# Fitting a minibinder to a PadR family regulator

An arginine, with its greasy stem and positively charged tip, offers a binder two kinds of chemistry at once. One stood out on the target here, a PadR family transcriptional regulator from Eubacteriales, near a lysine and a patch of hydrophobic side chains.

Target sequence: MANRSNFYKLEMLILSILKKEDCYGYQITKSIKERSKGVISVGDGTMYNILYKMMDEGFVSSYDKIVGRKVRVYYHLEESGRKYLDEL

The starting minibinder, 92 residues long: SDEEAARRNKATLREFLDIIKELIKQLRKLLKDPKLPKDKRKEAREILAELIKSHENVKEVIAEEEEHEFLGAVVSRLRAIIQDVREFLAAN

In silico complex, binder last:
């Protein structure tokens, strides 16, 4: 498998994280690093590029949520994204 | 099923752990070569440290009850690492 399979696996990781609950960006990168025991580390830029691509495709949406004294952007798995993940 | 996919991915990870142990051995042998250039020696030390850490971390991943999607991503990452190290060893 080529380098594109690595990118595809990152999409699958992010979708599987959002499948369990809506998350903001830091939660996503933290979950990937912690659950993979550091074997996988995704930079913020790469993670957001993937999220924005999936938002353009309709797989993911975003909304603002107040957490403590901060406004954070949360990401939500849409039904089309869930179907995409199930087919993978 | 999801359970079968997870088992298959864990079996692949265990195979990769054996390969990584052999690559570590080969890197240690390369590092004993006094003719290895300084820049390649530095690179080999960095790769060796990464492989040792990856070997320990993957053992922890296998011990956890992770979803097959996460295990599959770890398989893909480790396959890429193994390929890169093999190319480095072949070039030196």
């Amino acid at each position: 498998m080529a380098n594109r399979s690595n990118f595809y696996k990152l999409e699958m990781l992010i979708l599987s994280i959002l499948k369990k609950e809506d998350c903001y960006g830091y939660q996503i990168t933290k979950s990937i690093k912690e659950r993979s025991k550091g074997v996988i580390s995704v930079g913020d830029g790469t993670m957001y590029n993937i999220l924005y691509k999936m938002m353009d495709e309709g797989f993911v949406s975003s909304y603002d949520k107040i957490v403590g004294r901060k406004v954070r952007v949360y990401y939500h798995l849409e039904e089309s994204g869930r179907k995409y993940l199930d087919e993978l | 099923s999801d359970e079968e996919a997870a088992r298959r991915n864990k079996a692949t990870l265990r195979e990769f752990l054996d390969i990584i142990k052999e690559l570590i051995k080969q890197l240690r042998k390369l590092l004993k070569d006094p003719k290895l250039p300084k820049d390649k020696r530095k690179e080999a030390r960095e790769i060796l440290a990464e492989l040792i850490k990856s070997h320990e971390n993957v053992k922890e991943v296998i011990a956890e009850e992770e979803e097959h999607e996460f295990l599959g991503a770890v398989v893909s990452r480790l396959r890429a690492i193994i390929q890169d190290v093999r190319e480095f060893l072949a070039a030196n």

That arginine was the target's Arg35. All structures were predicted, and every verdict on binding was computed from them rather than measured. Each design made one or more swaps in the baseline, the best binder so far, and was compared with it.

## Helix 3 and its approaches

Phe70→Tyr, on the binder's helix 3, was predicted to bind worse than the start. The swap added a hydroxyl to the ring, but neither version could be placed reliably on the target, so contacts offered no explanation.

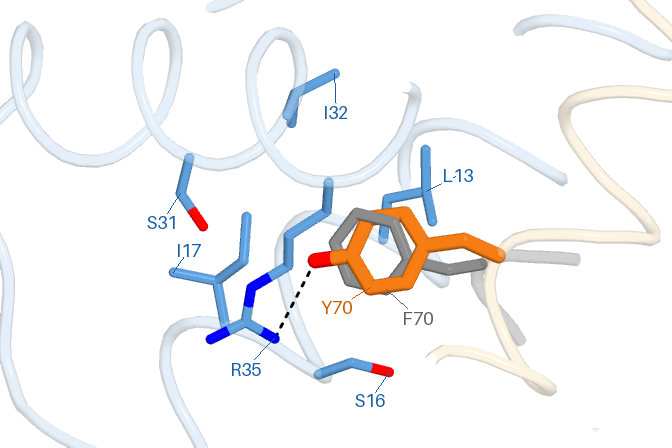
Phe70→Tyr, with the old side chain gray, the new one orange, and target residues including Leu13 and Arg35 blue. Here and below, any dashes link polar atoms that lie close in one sampled model; the text follows the consensus of the predictions, so the two can differ.

Glu66→Tyr, in the loop before helix 3, came out behind in the prediction. Trading a negative charge for an aromatic ring left the binder's placement uncertain.

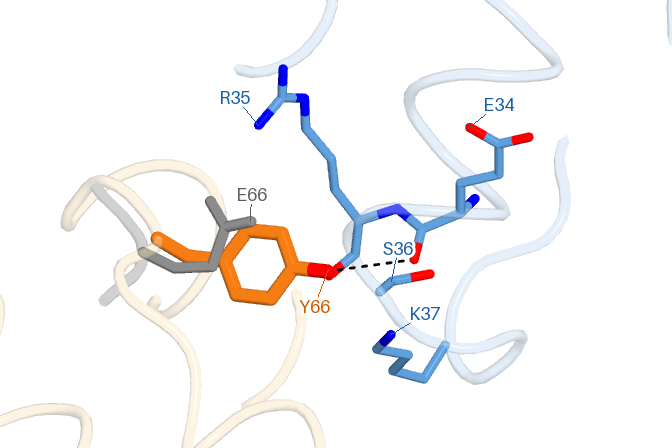
Glu66→Tyr near target Glu34, Arg35, Ser36 and Lys37.

Glu64→Phe/Arg77→Leu was a predicted loss. It made charged positions on helices 2 and 3 hydrophobic without producing a dependable model of the complex.

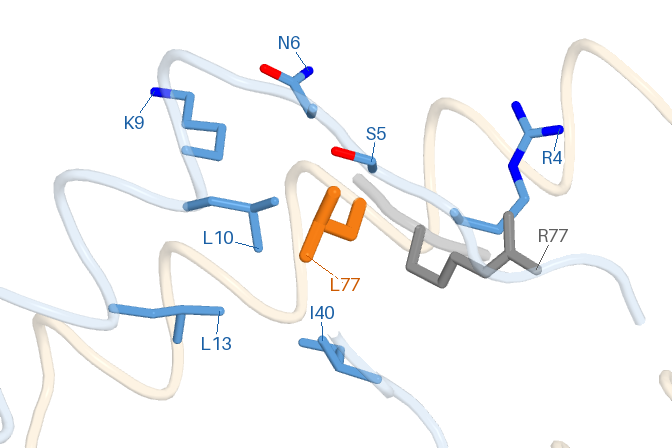
Arg77→Leu with target Lys9, Leu10, Leu13 and Ile40.

Glu69→Ser/Phe70→Asp was expected to be a weaker binder. Helix 3 lost a ring and its negative charge moved along by one position, with the interface still unresolved.

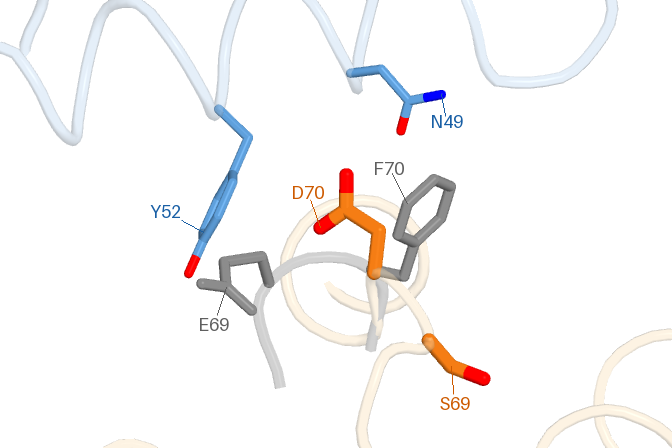
Glu69→Ser/Phe70→Asp near target Asn49 and Tyr52, with the old binder overlaid on the new pose.

Val61→Tyr/Phe70→Asp was predicted to diminish binding. Here the same aspartate came with a ring on helix 2, and there were no trustworthy contacts to interpret.

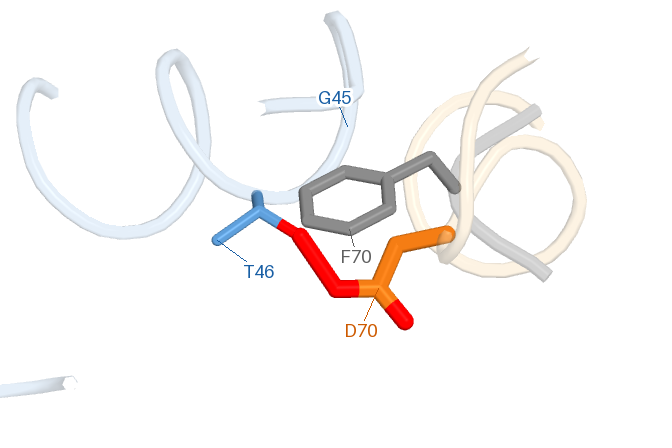
Phe70→Asp near target Gly45 and Thr46, with the old binder overlaid on the new pose.

Phe70→Ile came out about level in the prediction, so the start remained the baseline. It did yield a credible pose, with the isoleucine against target Leu13 and Arg35, suggesting a surface suited to nonpolar side chains.

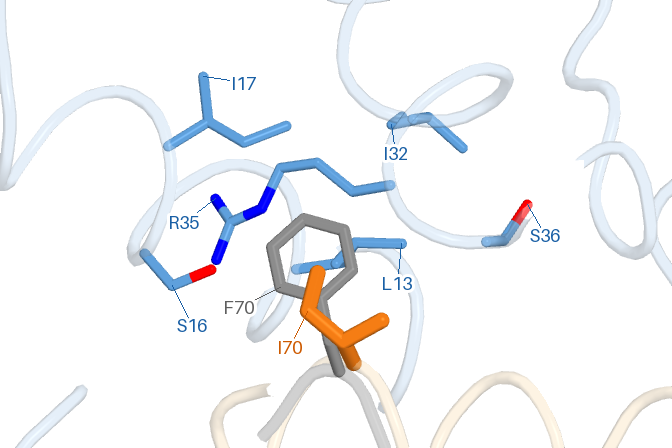
Phe70→Ile among target Leu13, Ile17, Ile32 and Arg35.

Ala73→Asp, on helix 3, was predicted to bind worse. A charge replaced a methyl group, but without a reliable pose the cause stayed open.

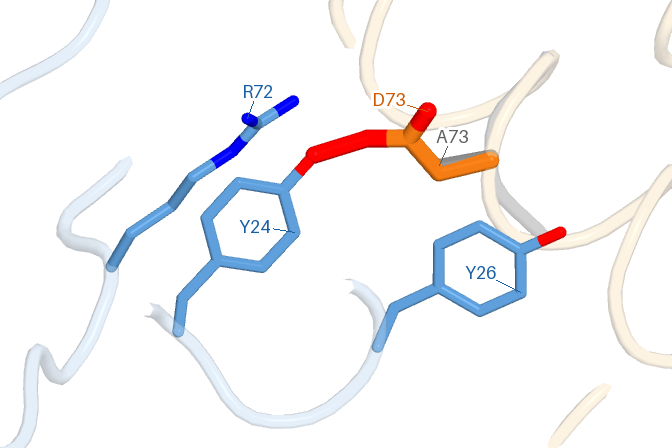
Ala73→Asp near target Tyr24, Tyr26 and Arg72, with the old binder overlaid on the new pose.

Glu69→Ile/Phe70→Trp brought a large predicted gain and became the baseline. Where the start had no settled position, the binder's Ile69 now rested on target Met12, and its Trp70 lay against target Leu13, Ile17, Ile32 and Arg35. The broad indole and its greasy neighbour probably covered the hydrophobic patch well, though neither swap was tested alone.

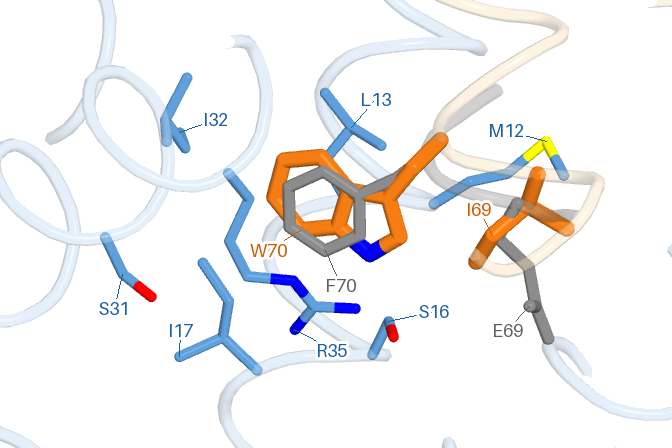
Glu69→Ile/Phe70→Trp with target Met12, Leu13, Ile17, Ile32 and Arg35.

## Helix 2 and the hydrophobic patch

Asn57→Arg/Ile69→Phe came out behind this baseline in the prediction. On helix 2, Asn57 had touched target Lys37 and hydrogen-bonded to its backbone, whereas arginine lay against target Lys37 and Gly38 without that bond. The phenylalanine reached beyond target Met12 to Leu13 and Ser16, so wider contact was no guarantee of improvement.

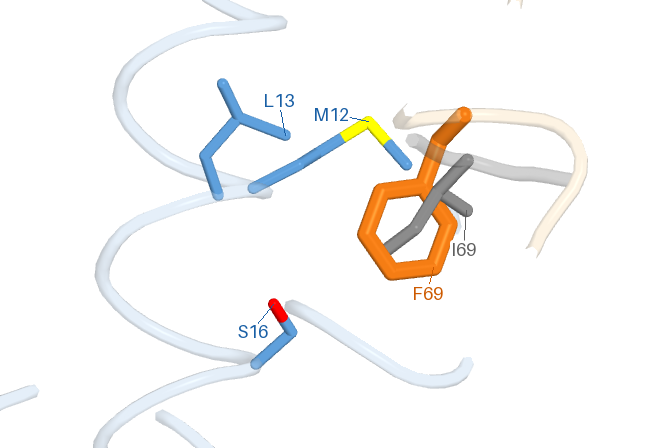
Ile69→Phe beside target Met12, Leu13 and Ser16.

Asn57→Ala was predicted to boost binding and was carried forward. Alanine kept the contact with target Lys37 while giving up the backbone hydrogen bond. Perhaps that bond had not repaid the cost of stripping water from a polar amide.

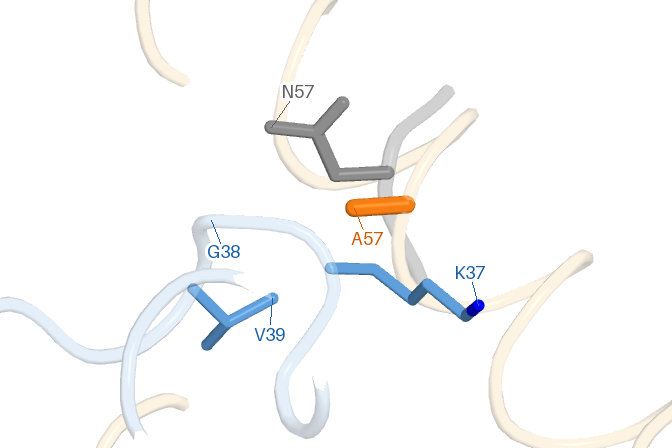
Asn57→Ala beside target Lys37, Gly38 and Val39.

Trp70→Ala/Arg77→Gln was expected to be a far weaker binder. In the baseline, Trp70 covered its patch and also hydrogen-bonded to target Ser16, while the binder's Arg77 lay across target Val39 and Ile40. With both replaced, no convincing pose remained, probably because so much packing had gone.

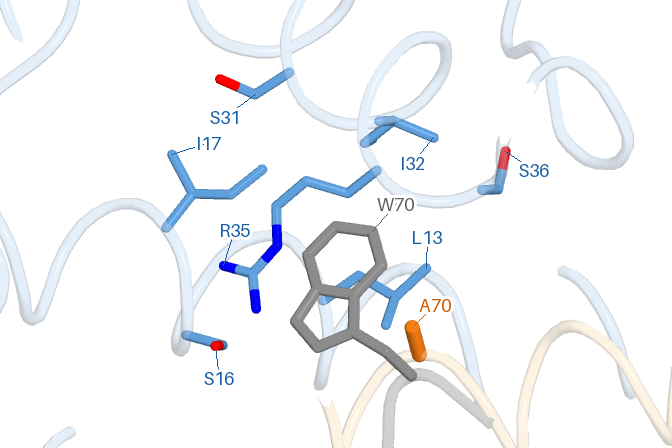
Trp70→Ala overlaid on the earlier pose, among target Leu13, Ser16, Ile32 and Arg35.

Glu64→Ser/Ala73→Ser was a large predicted loss. Glu64 had formed a salt bridge with target Lys37, which the short, neutral serine only grazed. Position 73 still met target Leu13, now with a polar side chain. The binder also shifted, and its Ile69 left target Met12. Either swap could have been responsible.

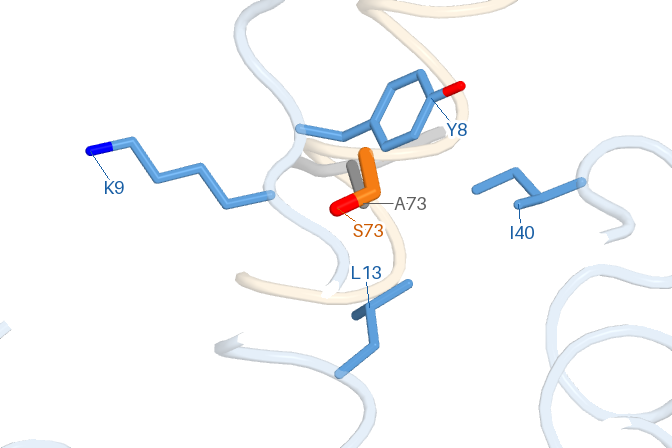
Ala73→Ser with target Tyr8, Lys9, Leu13 and Ile40.

Ile69→Tyr was predicted to bind worse. Tyrosine kept the contact with target Met12 and added target Ser16, but the binder's Ser76 lost touch with target Lys9. Together with the phenylalanine design, this suggested that a ring fitted position 69 less comfortably than isoleucine.

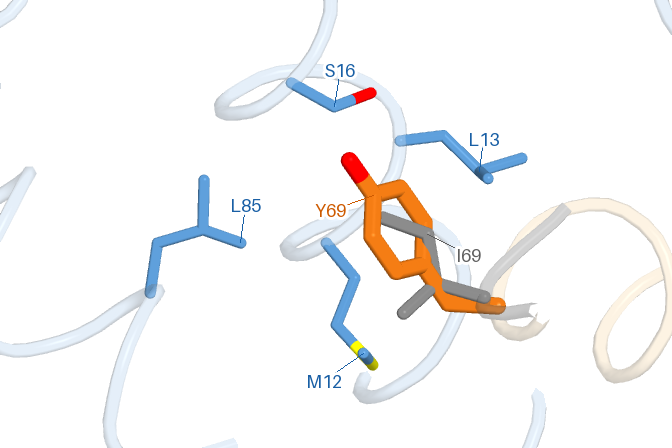
Ile69→Tyr near target Met12, Leu13, Ser16 and Leu85.

Ala57→Trp/Glu66→Ser fell far behind in the prediction. Ala57 had nestled against target Lys37 and the binder's Glu66 had paired with target Arg35, but the variant could not be placed with confidence. Crowding at position 57 and the missing charge were both plausible causes.

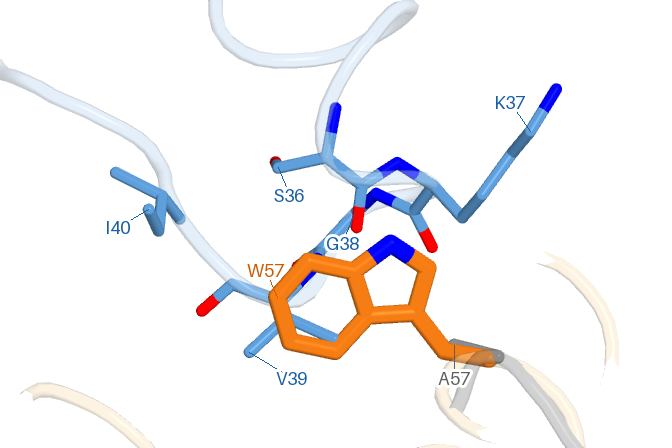
Ala57→Trp overlaid on the earlier pose, beside target Lys37, Gly38 and Val39.

Ala57→Glu/Ile69→Val was predicted to diminish binding sharply. The old side chains had touched target Lys37 and Met12 respectively, and the new pose was too uncertain to read. An acid near a lysine can be attractive, but glutamate may have been too large or polar here, or valine too short.

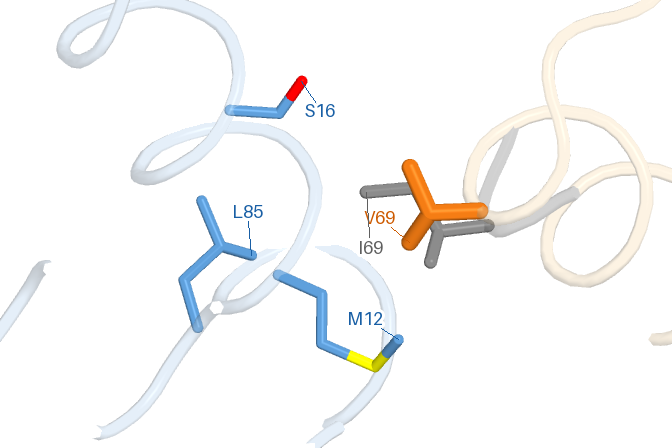
Ile69→Val overlaid on the earlier pose, near target Met12, Ser16 and Leu85.

## The acidic loop and its flanking helices

Val61→Ser/Glu67→Asp came out ahead in the prediction and became the baseline. Serine only brushed target Lys37, where valine had packed. In the loop, position 67 exchanged a hydrogen bond to target Ser16 for a salt bridge with target Arg35.

The effects spread: the binder's Glu65 took over from Glu66 in pairing with that arginine, and its Arg77 gained a hydrogen bond to the backbone of target Val39. These links may have outweighed the packing lost by binder Glu64 against target Lys37 and by binder Ser76 against target Lys9.

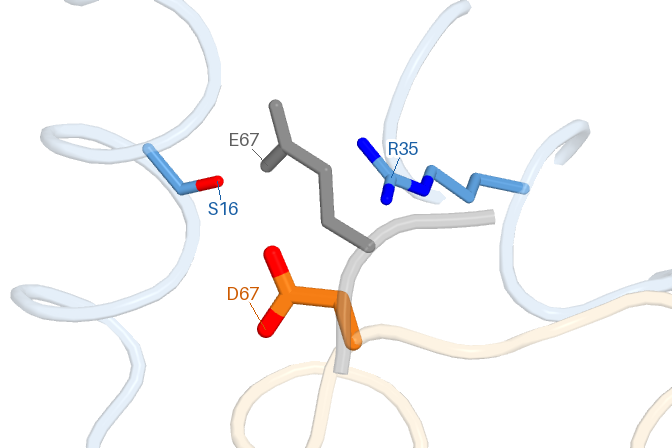
Glu67→Asp with target Ser16 and Arg35.

Glu64→Arg/Ser76→Lys was predicted to bind far worse. On helix 3, position 76 went from skimming target Asn6 to hydrogen-bonding with the backbone of target Tyr8. Position 64, however, now held a positive charge beside target Lys37 in place of a salt bridge, making repulsion the likelier explanation.

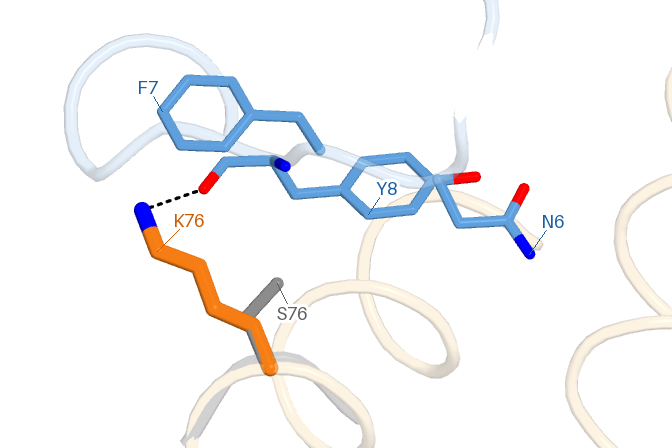
Ser76→Lys beside target Asn6, Phe7 and Tyr8.

Glu65→Gln/Arg79→Tyr was a predicted loss. Neither new side chain held a consistent contact with the target. Arg79, on the binder's helix 3, had hardly reached target Asn6, so losing the salt bridge from Glu65 to target Arg35 probably mattered more.

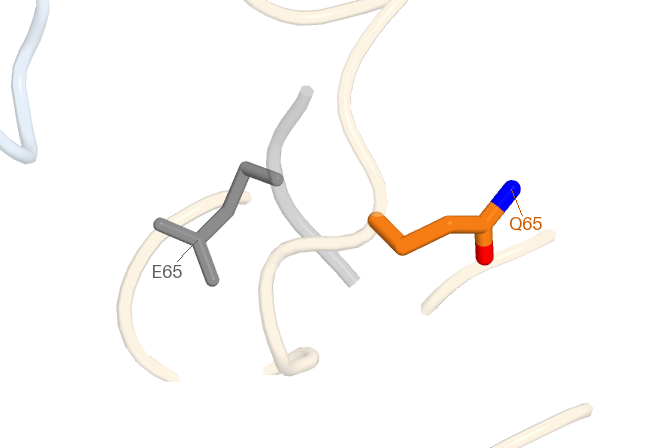
Glu65→Gln, with the old binder overlaid on the new pose and no target residue near enough to draw.

## What this target wants from a binder

The best design overall carried Asn57→Ala/Val61→Ser/Glu67→Asp/Glu69→Ile/Phe70→Trp. It had a confidently modelled interface and was predicted to bind far better than the start.

Its sequence: SDEEAARRNKATLREFLDIIKELIKQLRKLLKDPKLPKDKRKEAREILAELIKSHEAVKESIAEEEDHIWLGAVVSRLRAIIQDVREFLAAN

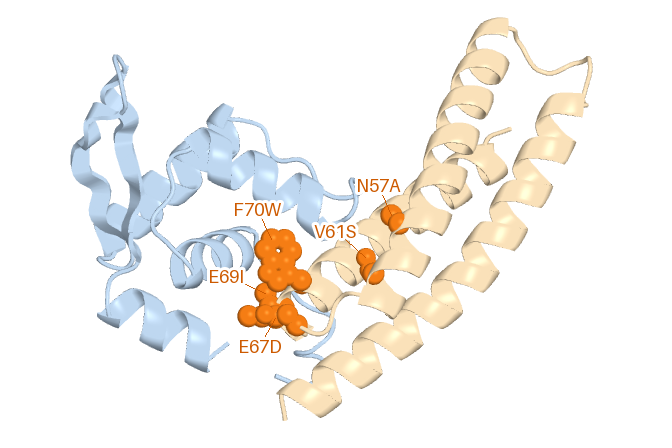
The final complex, with the target pale blue, the binder pale orange, and side chains that differ from the start as orange spheres.

The predictions favored a hydrophobic face on binder helix 3. Tryptophan at 70 covered target Leu13, Ile17, Ile32 and Arg35 and hydrogen-bonded to target Ser16, flanked by isoleucine at 69 on target Met12 and alanine at 73 on target Leu13. Farther along, the binder's Val74, Arg77 and Leu78 gathered around target Val39.

Beside that face, they favored acids opposite the target's positive charges: binder Glu64 for target Lys37, and binder Glu65 and Asp67 for target Arg35. A small alanine suited position 57, which joined binder Glu60 against the lysine.

The predictions disfavored tyrosine at 66, 69 or 70 and aspartate at 73. Paired swaps also argued, less directly, against shrinking the tryptophan, putting bulk or charge at 57, and removing the negative charge at 64 or 65.